Q: The target is thiamine diphosphokinase from Bacteroides heparinolyticus, possibly just one domain of it.

Its sequence is: METNDGGGGQMTVKNIHNKAEAVVLANGEYPAHPLPSEVLAKAPYVVCCDGAADEYIRRGNIPDAIIGDGDSLSKENMLRYGHLLHRINDQETNDQTKAVNFLLAQGKQRIAILGATGKREDHTLG

The starting binder is this nanobody: QVQLQESGGGLVQAGGSLRLSCAASGSISGIINYDWDRQAPGKQRELVATIRSDGGTNYADSVKGRFTISRDNAKNTVYLQMNSLKPEDTAVYYCNAVKRIRPHVFRRYWGQGTQVTVSS

Computed backbone of the complex, before any changes:
């Protein structure tokens, strides 16, 4: 028997959250708003771009993988968690793209990217 | 809910050896690694050694070849064997453990520390 939920199917952040198989945590501004923070907290699999791993770990988490060259990871976190680092020496792609490709190669399809918004520099110099 | 109790610290002459113990109790299911950290007077706390649940270990460069971390799962105890001790190894040594409390949520628990003093 088919049930027809004819509600028009608006996707909410909560609905997107329930469908994501993995999160890429990029090294932009760490998620601060409640909904993106919940997506990160409930993710089944989290990959951090290099420098994002330090802040993710500082907040009491451990990523499933870290993508980057290791230069942005603190010495302490390299000792504790360097075994999670995957170095990809492709100079044509950034760490975010490398992390997405890493997840696609593992068969993940629904990937949420968080922390990708760049910081805005708002300085007036005299 | 993880309790960690260090023991085995004390005063030792340079060149000597000590073995630190860290007994874990409480809700210890889900611990994924144990670390030993140390903090010398006037210095930042630093990682000394780590042992993961898969048996993998890593060491700070300053202790590599002299210190060995190990565990006895039957006793829920982690050890730090410290050989060829130097005055610069003088510090409070802290056992700490990382436990998964929920999927993708981890917490680090700390012991009270044990003093190691290496005299010249």
């Amino acid at each position: 028997m088919e049930t027809n939920d004819g509600g028009g199917g608006q996707m909410t952040v909560k609905n997107i959250h329930n469908k994501a198989e993995a999160v890429v945590l990029a090294n932009g501004e760490y998620p601060a708003h409640p909904l993106p923070s919940e997506v990160l907290a409930k993710a089944p699999y989290v990959v951090c771009c290099d420098g994002a791993a330090d802040e993710y770990i500082r907040r009491g988490n451990i990523p499933d993988a870290i993508i980057g060259d290791g230069d942005s990871l603190s010495k302490e976190n390299m000792l504790r968690y360097g075994h999670l680092l995957h170095r990809i020496n492709d100079q044509e792609t950034n760490d975010q793209t490398k992390a997405v490709n890493f997840l696609l190669a593992q068969g993940k399809q629904r990937i949420a990217i968080l922390g990708a918004t760049g910081k805005r520099e708002d300085h007036t110099l005299g | 809910q993880v309790q960690l109790q260090e023991s085995g610290g004390g005063l030792v002459q340079a060149g000597g050896s000590l073995r630190l113990s860290c007994a874990a109790s409480g809700s210890i299911s889900g611990i994924i690694n144990y670390d030993w950290d140390r903090q010398a007077p006037g210095k930042q706390r630093e990682l000394v050694a780590t042992i993961r649940s898969d048996g993998g270990t890593n060491y700070a460069d300053s202790v590599k070849g002299r210190f060995t971390i190990s565990r006895d799962n039957a006793k829920n105890t982690v050890y730090l064997q410290m050989n060829s001790l130097k005055p610069e190894d003088t510090a409070v040594y802290y056992c700490n453990a990382v436990k998964r409390i929920r999927p993708h949520v981890f917490r680090r628990y700390w012991g009270q520390g044990t003093q190691v003093t290496v005299s010249s």

Where is the site?

A: It spans a helical stretch of the target, including E76, L79, R80, Y81 and H83, and a patch of loop and strand around A43 to V46 and G60 to D64. The binder's CDR1, CDR2 and framework face the helical part, while CDR3 reaches the loops. All structures and binding changes here are computational predictions, not experimental observations.

Q: Each round mutates the template, the best design so far. What does D to Q at position 35 do?

A: It is predicted to be strongly deleterious. D35 in CDR1 forms a salt bridge with target R80, and with glutamine the binder cannot be placed reliably. The lost charge, the added length or both may be responsible. D35 stays.

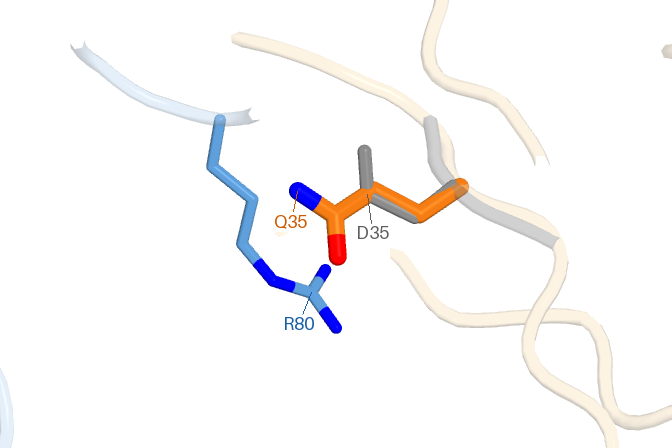
D to Q at position 35, overlaid on the template pose near target R80, with the old side chain gray, the new one orange and target residues blue. Dashes in these pictures mark polar contacts in a single prediction; a bond that most other predictions lack is treated as absent in the text.

Q: And F to M at position 106?

A: This is a better predicted binder and becomes the template. In CDR3, F106 lies against target N61 and I62 and makes a backbone hydrogen bond to G60. Methionine keeps that bond and contacts target I57, G60, N61 and Y81, while binder H104 gains a backbone bond to target I62. A flexible hydrophobic chain may settle more easily in this version of the loop.

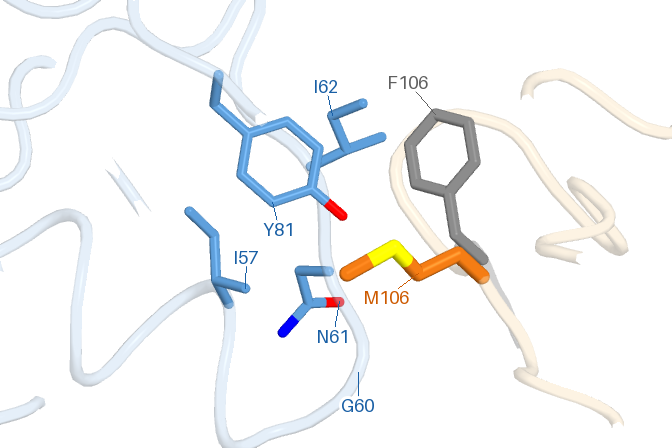
F to M at position 106, with target I57, G60, N61, I62 and Y81.

Q: What about V to I at position 98?

A: It is predicted to be neutral and is not kept. This CDR3 valine has no stable target contact, and the longer isoleucine only grazes target R80 and Y81. Binder D35 gains packing against R80, but binder R108 loses its hydrogen bond to Y81.

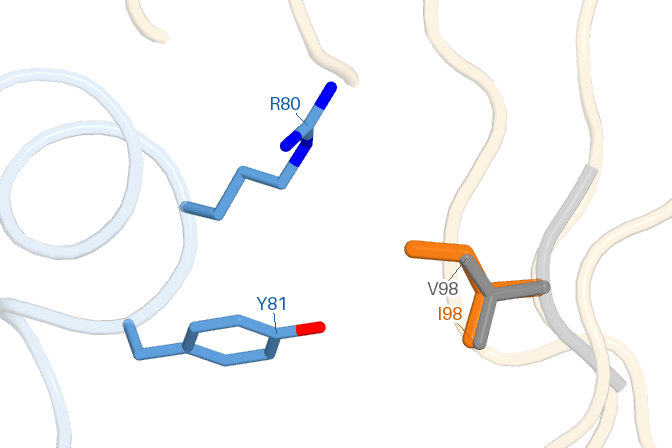
V to I at position 98, with target R80 and Y81.

Q: How does R to I at position 100 fare?

A: It is computed to be strongly favorable, and I100 joins M106 in the template. Both side chains merely brush target I62, so the contacts do not explain the gain. Possibly a compact hydrophobic residue suits this part of CDR3 better than a long, charged one.

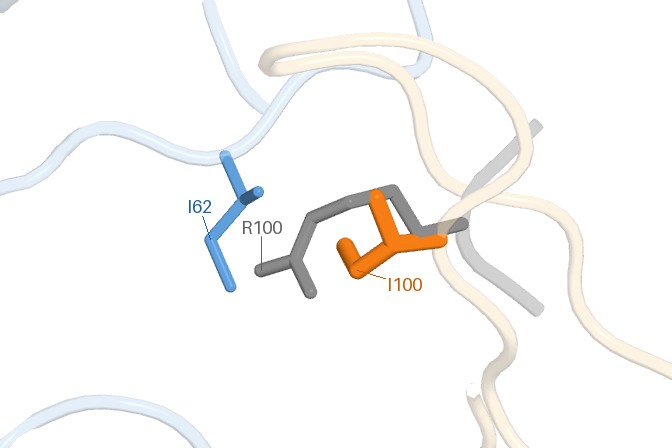
R to I at position 100, with target I62.

Q: What happens with I to P at position 32, T to W at position 50 and R to G at position 108?

A: The result is a much poorer predicted binder and is discarded. In the template, I32 skims target I62, T50 skims target L79, and R108 contacts target R80 and Y81. The variant has no dependable placement. Proline restricts the backbone, tryptophan adds bulk and glycine adds flexibility, but this round cannot separate their effects.

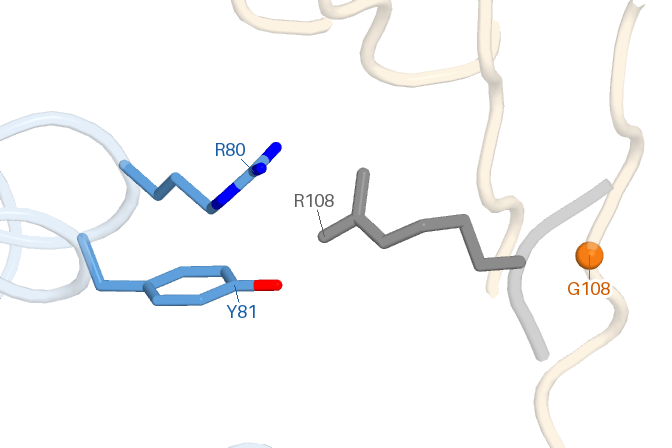
R to G at position 108, overlaid on the template pose near target R80 and Y81.

Q: And R to Q at position 108 alone?

A: That is predicted to be neutral, so R108 stays. Arginine rests against target R80 and hydrogen-bonds to Y81, but brings two positive charges together. Glutamine hardly reaches R80, while framework L47 gains a backbone hydrogen bond to target E76. Relief from repulsion may offset the lost contacts.

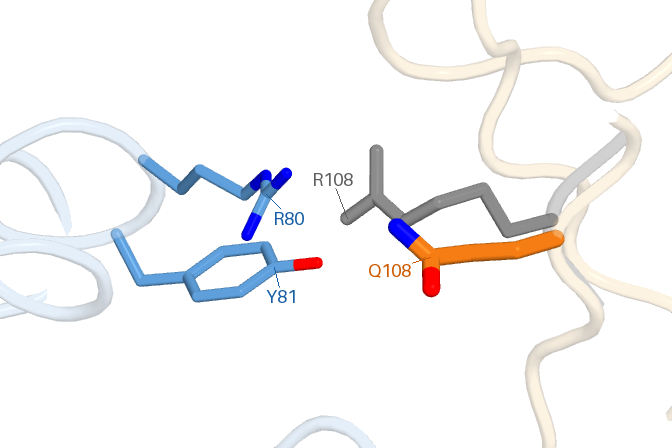
R to Q at position 108, with target R80 and Y81.

Q: What about V to I at position 98, P to I at position 103 and M to F at position 106?

A: Together they are computed to be neutral, and none is kept. I103 reaches target P44, where proline had no lasting contact, and I98 remains peripheral. F106 keeps the bond to target G60 and gains packing on G60 and I62 but loses it on Y81. Binder R108 also loses its bond to Y81, so gains and losses may cancel.

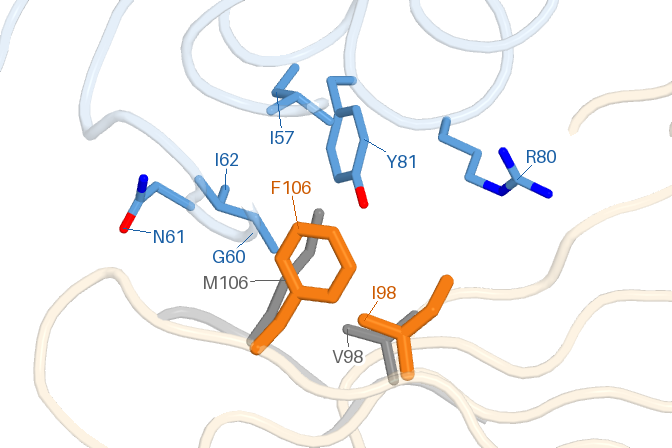
M to F at position 106 and V to I at position 98, with target I57, G60, N61, I62, R80 and Y81.

Q: How about R to F at position 52, V to I at position 105 and R to S at position 108?

A: The set is predicted to be strongly deleterious and is dropped. In CDR2, F52 keeps arginine's contact with target H83 and adds R80. Position 105 still only grazes target G60 and N61, and S108 loses hold of target R80 and Y81. These contacts do not clearly explain so large a decline or single out a mutation.

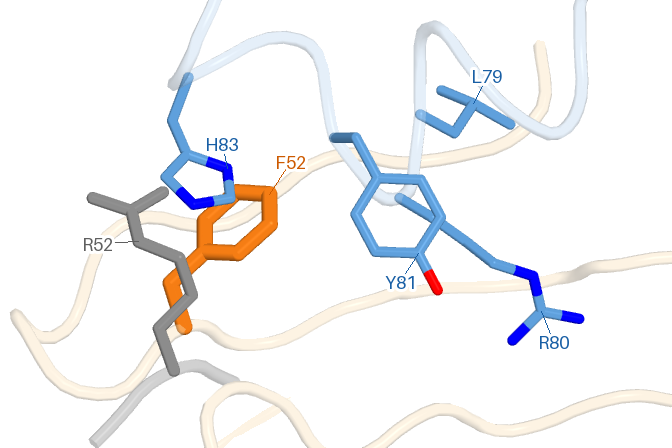
R to F at position 52, with target L79, R80, Y81 and H83.

Q: What does R to G at position 108 do by itself?

A: It gives a comparable predicted binder, and the template stands. The arginine's contacts vanish and binder M106 leaves target I57, while binder L47 gains contacts with target E76. This suggests that the earlier decline with P32 and W50 involves at least one of those two.

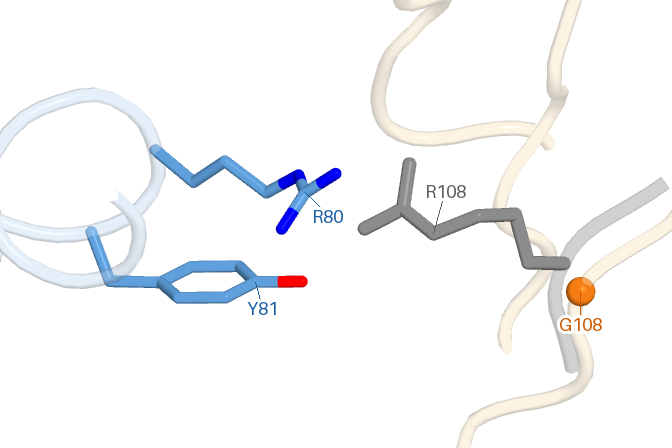
R to G at position 108, with target R80 and Y81.

Q: And H to I at position 104?

A: It is computed to be strongly unfavorable, so H104 stays. This CDR3 histidine lies against target P44, Y45 and V46, hydrogen-bonds to D64 and the backbone of A43, and pairs its backbone with I62. With isoleucine, no reliable complex emerges. The site probably needs a ring that both packs and forms hydrogen bonds, which an aliphatic side chain cannot replace.

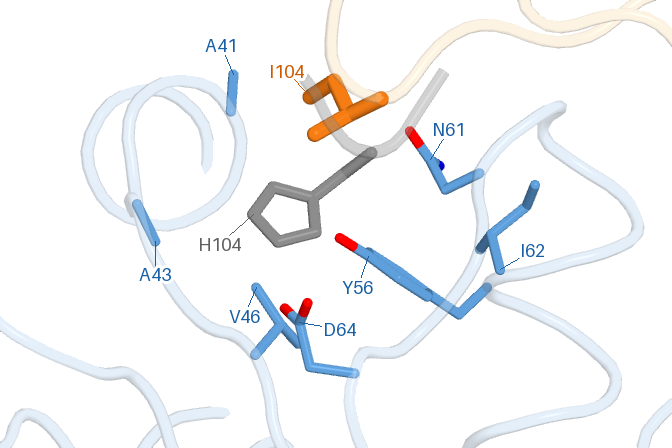
H to I at position 104, with target A43, V46, I62 and D64.

Q: What about R to T at position 52, H to Y at position 104 and R to Y at position 108?

A: This is a far poorer predicted binder and is not kept. It sits differently on the target: T52 loses target H83, Y104 moves to target L104, Q109 and I111, and Y108 meets target L35, V39, A112 and L114. Losing the histidine is a plausible cause, though it is not isolated here.

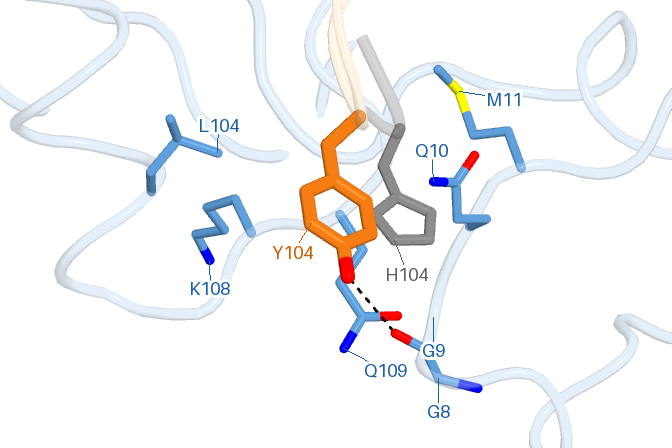
H to Y at position 104, with the template overlaid on the variant's pose near target L104, K108 and Q109.

Q: And I to G at position 32, D to L at position 35 and R to F at position 108?

A: They are predicted to be strongly deleterious, leaving the template unchanged. No convincing binding arrangement is found. Leucine cannot reproduce the salt bridge to target R80, nor phenylalanine the hydrogen bond to Y81, and glycine may loosen CDR1. Their separate contributions are unknown.

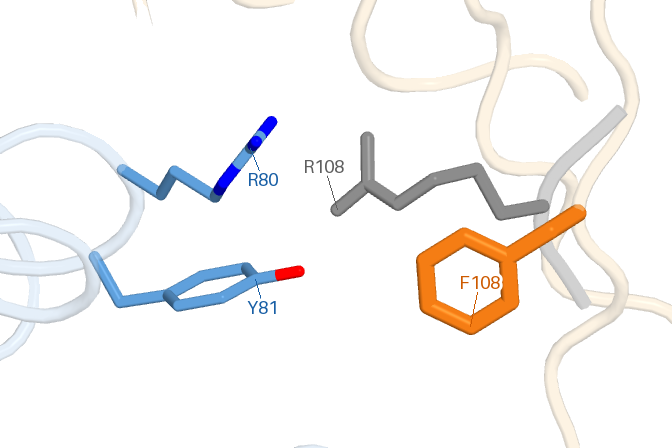
R to F at position 108, overlaid on the template pose near target R80 and Y81.

Q: What does M to F at position 106 do alone?

A: The reversal is predicted to be neutral, and M106 stays. Phenylalanine keeps the backbone bond and trades packing on target Y81 for G60 and I62. Methionine's earlier advantage does not reappear with I100 present, so it may depend on the rest of the loop.

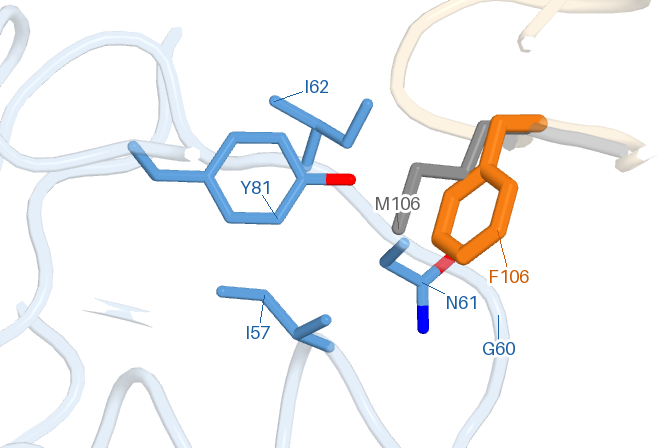
M to F at position 106, with target I57, G60, N61, I62 and Y81.

Q: How about D to E at position 35, R to M at position 52 and Y to I at position 59?

A: The combination is computed to be strongly unfavorable and is dropped. E35 retains the salt bridge to target R80, M52 still meets target H83, and position 59 still skims target L79. Binder R108 loses its bond to target Y81, but neutral rounds lose that too. The contacts leave the result unexplained, though glutamate's extra length is one possibility.

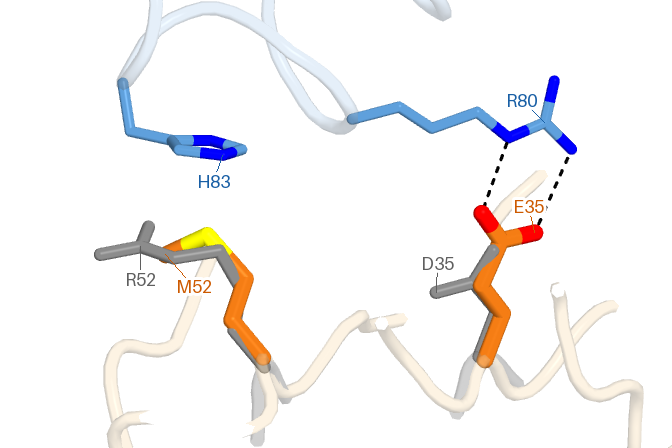
D to E at position 35 and R to M at position 52, with target R80 and H83.

Q: And N to T at position 58?

A: It is predicted to be neutral and is not adopted. N58 in CDR2 lies against target L79 and hydrogen-bonds to its backbone. Threonine keeps only the packing, while binder M106 gains contact with target I62. The hydrogen bond appears dispensable.

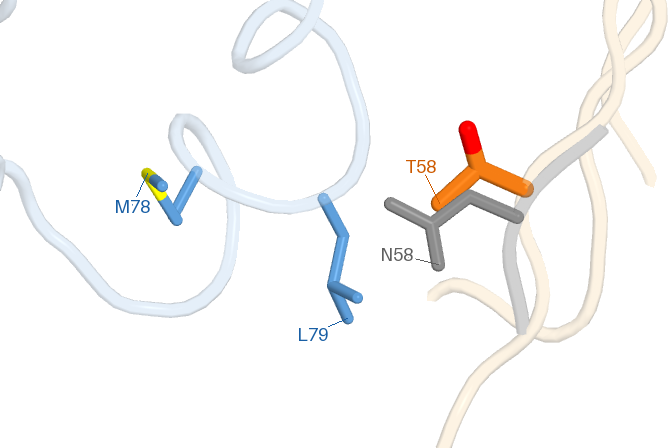
N to T at position 58, with target M78 and L79.

Q: What happens with V to I at position 98, M to V at position 106 and R to Q at position 108?

A: The set is predicted to be beneficial and becomes the template. Where V98 only grazed target Y81, I98 packs against R80. V106 keeps the backbone bond to target G60 and rests on G60 and I62 instead of I57, N61 and Y81. Q108 gives up the bond to target Y81 but removes a positive charge beside R80. I98 and Q108 are each neutral alone in earlier rounds, and V106 is untested alone, so the credit belongs to the combination.

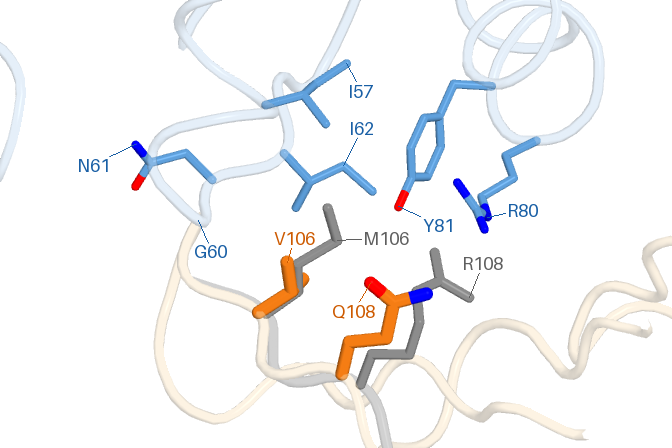
M to V at position 106 and R to Q at position 108, with target I57, G60, N61, I62, R80 and Y81.

Q: What about Y to V at position 59, H to Y at position 104 and V to I at position 106?

A: That makes a much poorer predicted binder, which is discarded. It cannot be positioned with confidence. Y59 has little contact with target L79 to lose, and isoleucine resembles valine, so suspicion falls on the loss of the histidine's bonds to target A43 and D64. That inference fits the other replacements at position 104.

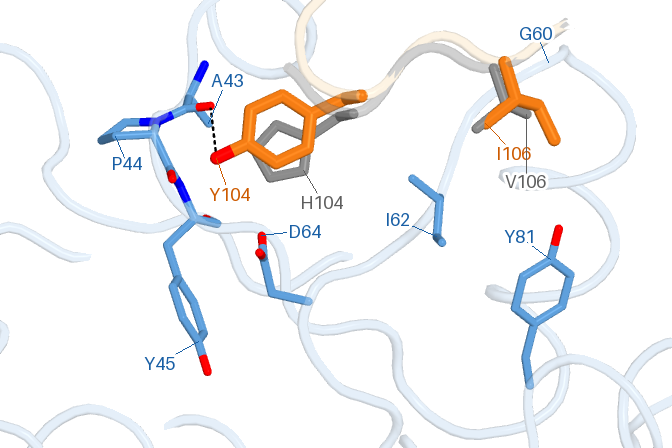
H to Y at position 104 and V to I at position 106, with target A43, P44, Y45, G60, I62 and D64.

Q: And D to S at position 35?

A: It is computed to be neutral, and D35 stays. Serine replaces the salt bridge to target R80 with a hydrogen bond. In this template, at least, a short polar side chain seems sufficient without a negative charge.

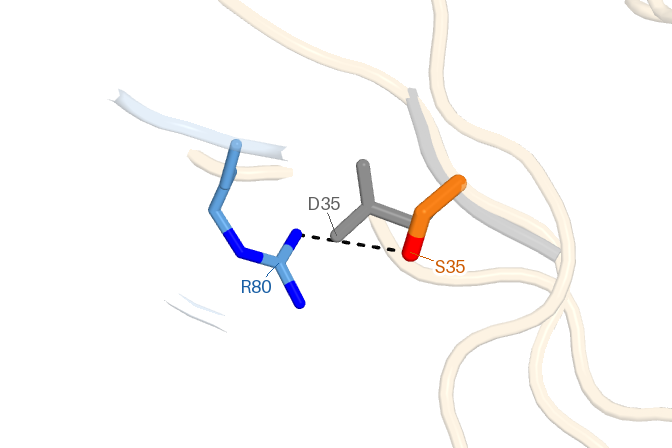
D to S at position 35, with target R80.

Q: Which design is best overall?

A: The current template, a far better predicted binder than the start. It carries V to I at position 98, R to I at position 100, F to V at position 106 and R to Q at position 108, all in CDR3, and its interface is modelled with confidence.

Its sequence is: QVQLQESGGGLVQAGGSLRLSCAASGSISGIINYDWDRQAPGKQRELVATIRSDGGTNYADSVKGRFTISRDNAKNTVYLQMNSLKPEDTAVYYCNAIKIIRPHVVRQYWGQGTQVTVSS

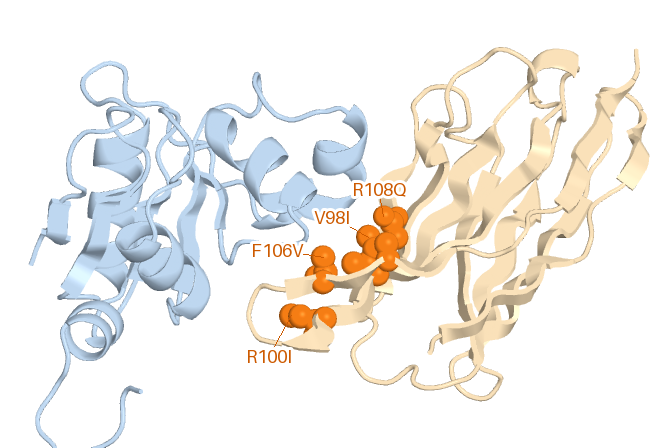
The whole final complex, with the target pale blue, the binder pale orange and side chains that differ from the start as orange spheres.

Q: What does this target want from a binder?

A: The predictions favor two anchors: histidine at position 104, bonding to target A43, I62 and D64, and a short polar residue at position 35, aspartate or serine, facing target R80. Binder L47, T50, R52 and N58 cover the helical stretch from target E76 to H83.

In CDR3, they favor isoleucine over arginine at position 100, and a hydrophobic residue at 106 that keeps the backbone bond to target G60. V106 with I98 and Q108 does best, and position 108 does not need arginine.

They disfavor replacing H104 or putting a longer side chain at position 35, though only I104 and Q35 show this as single mutations. Mutations at positions 32, 50, 52 and 59 also call for caution, but their poor predictions come only from combinations.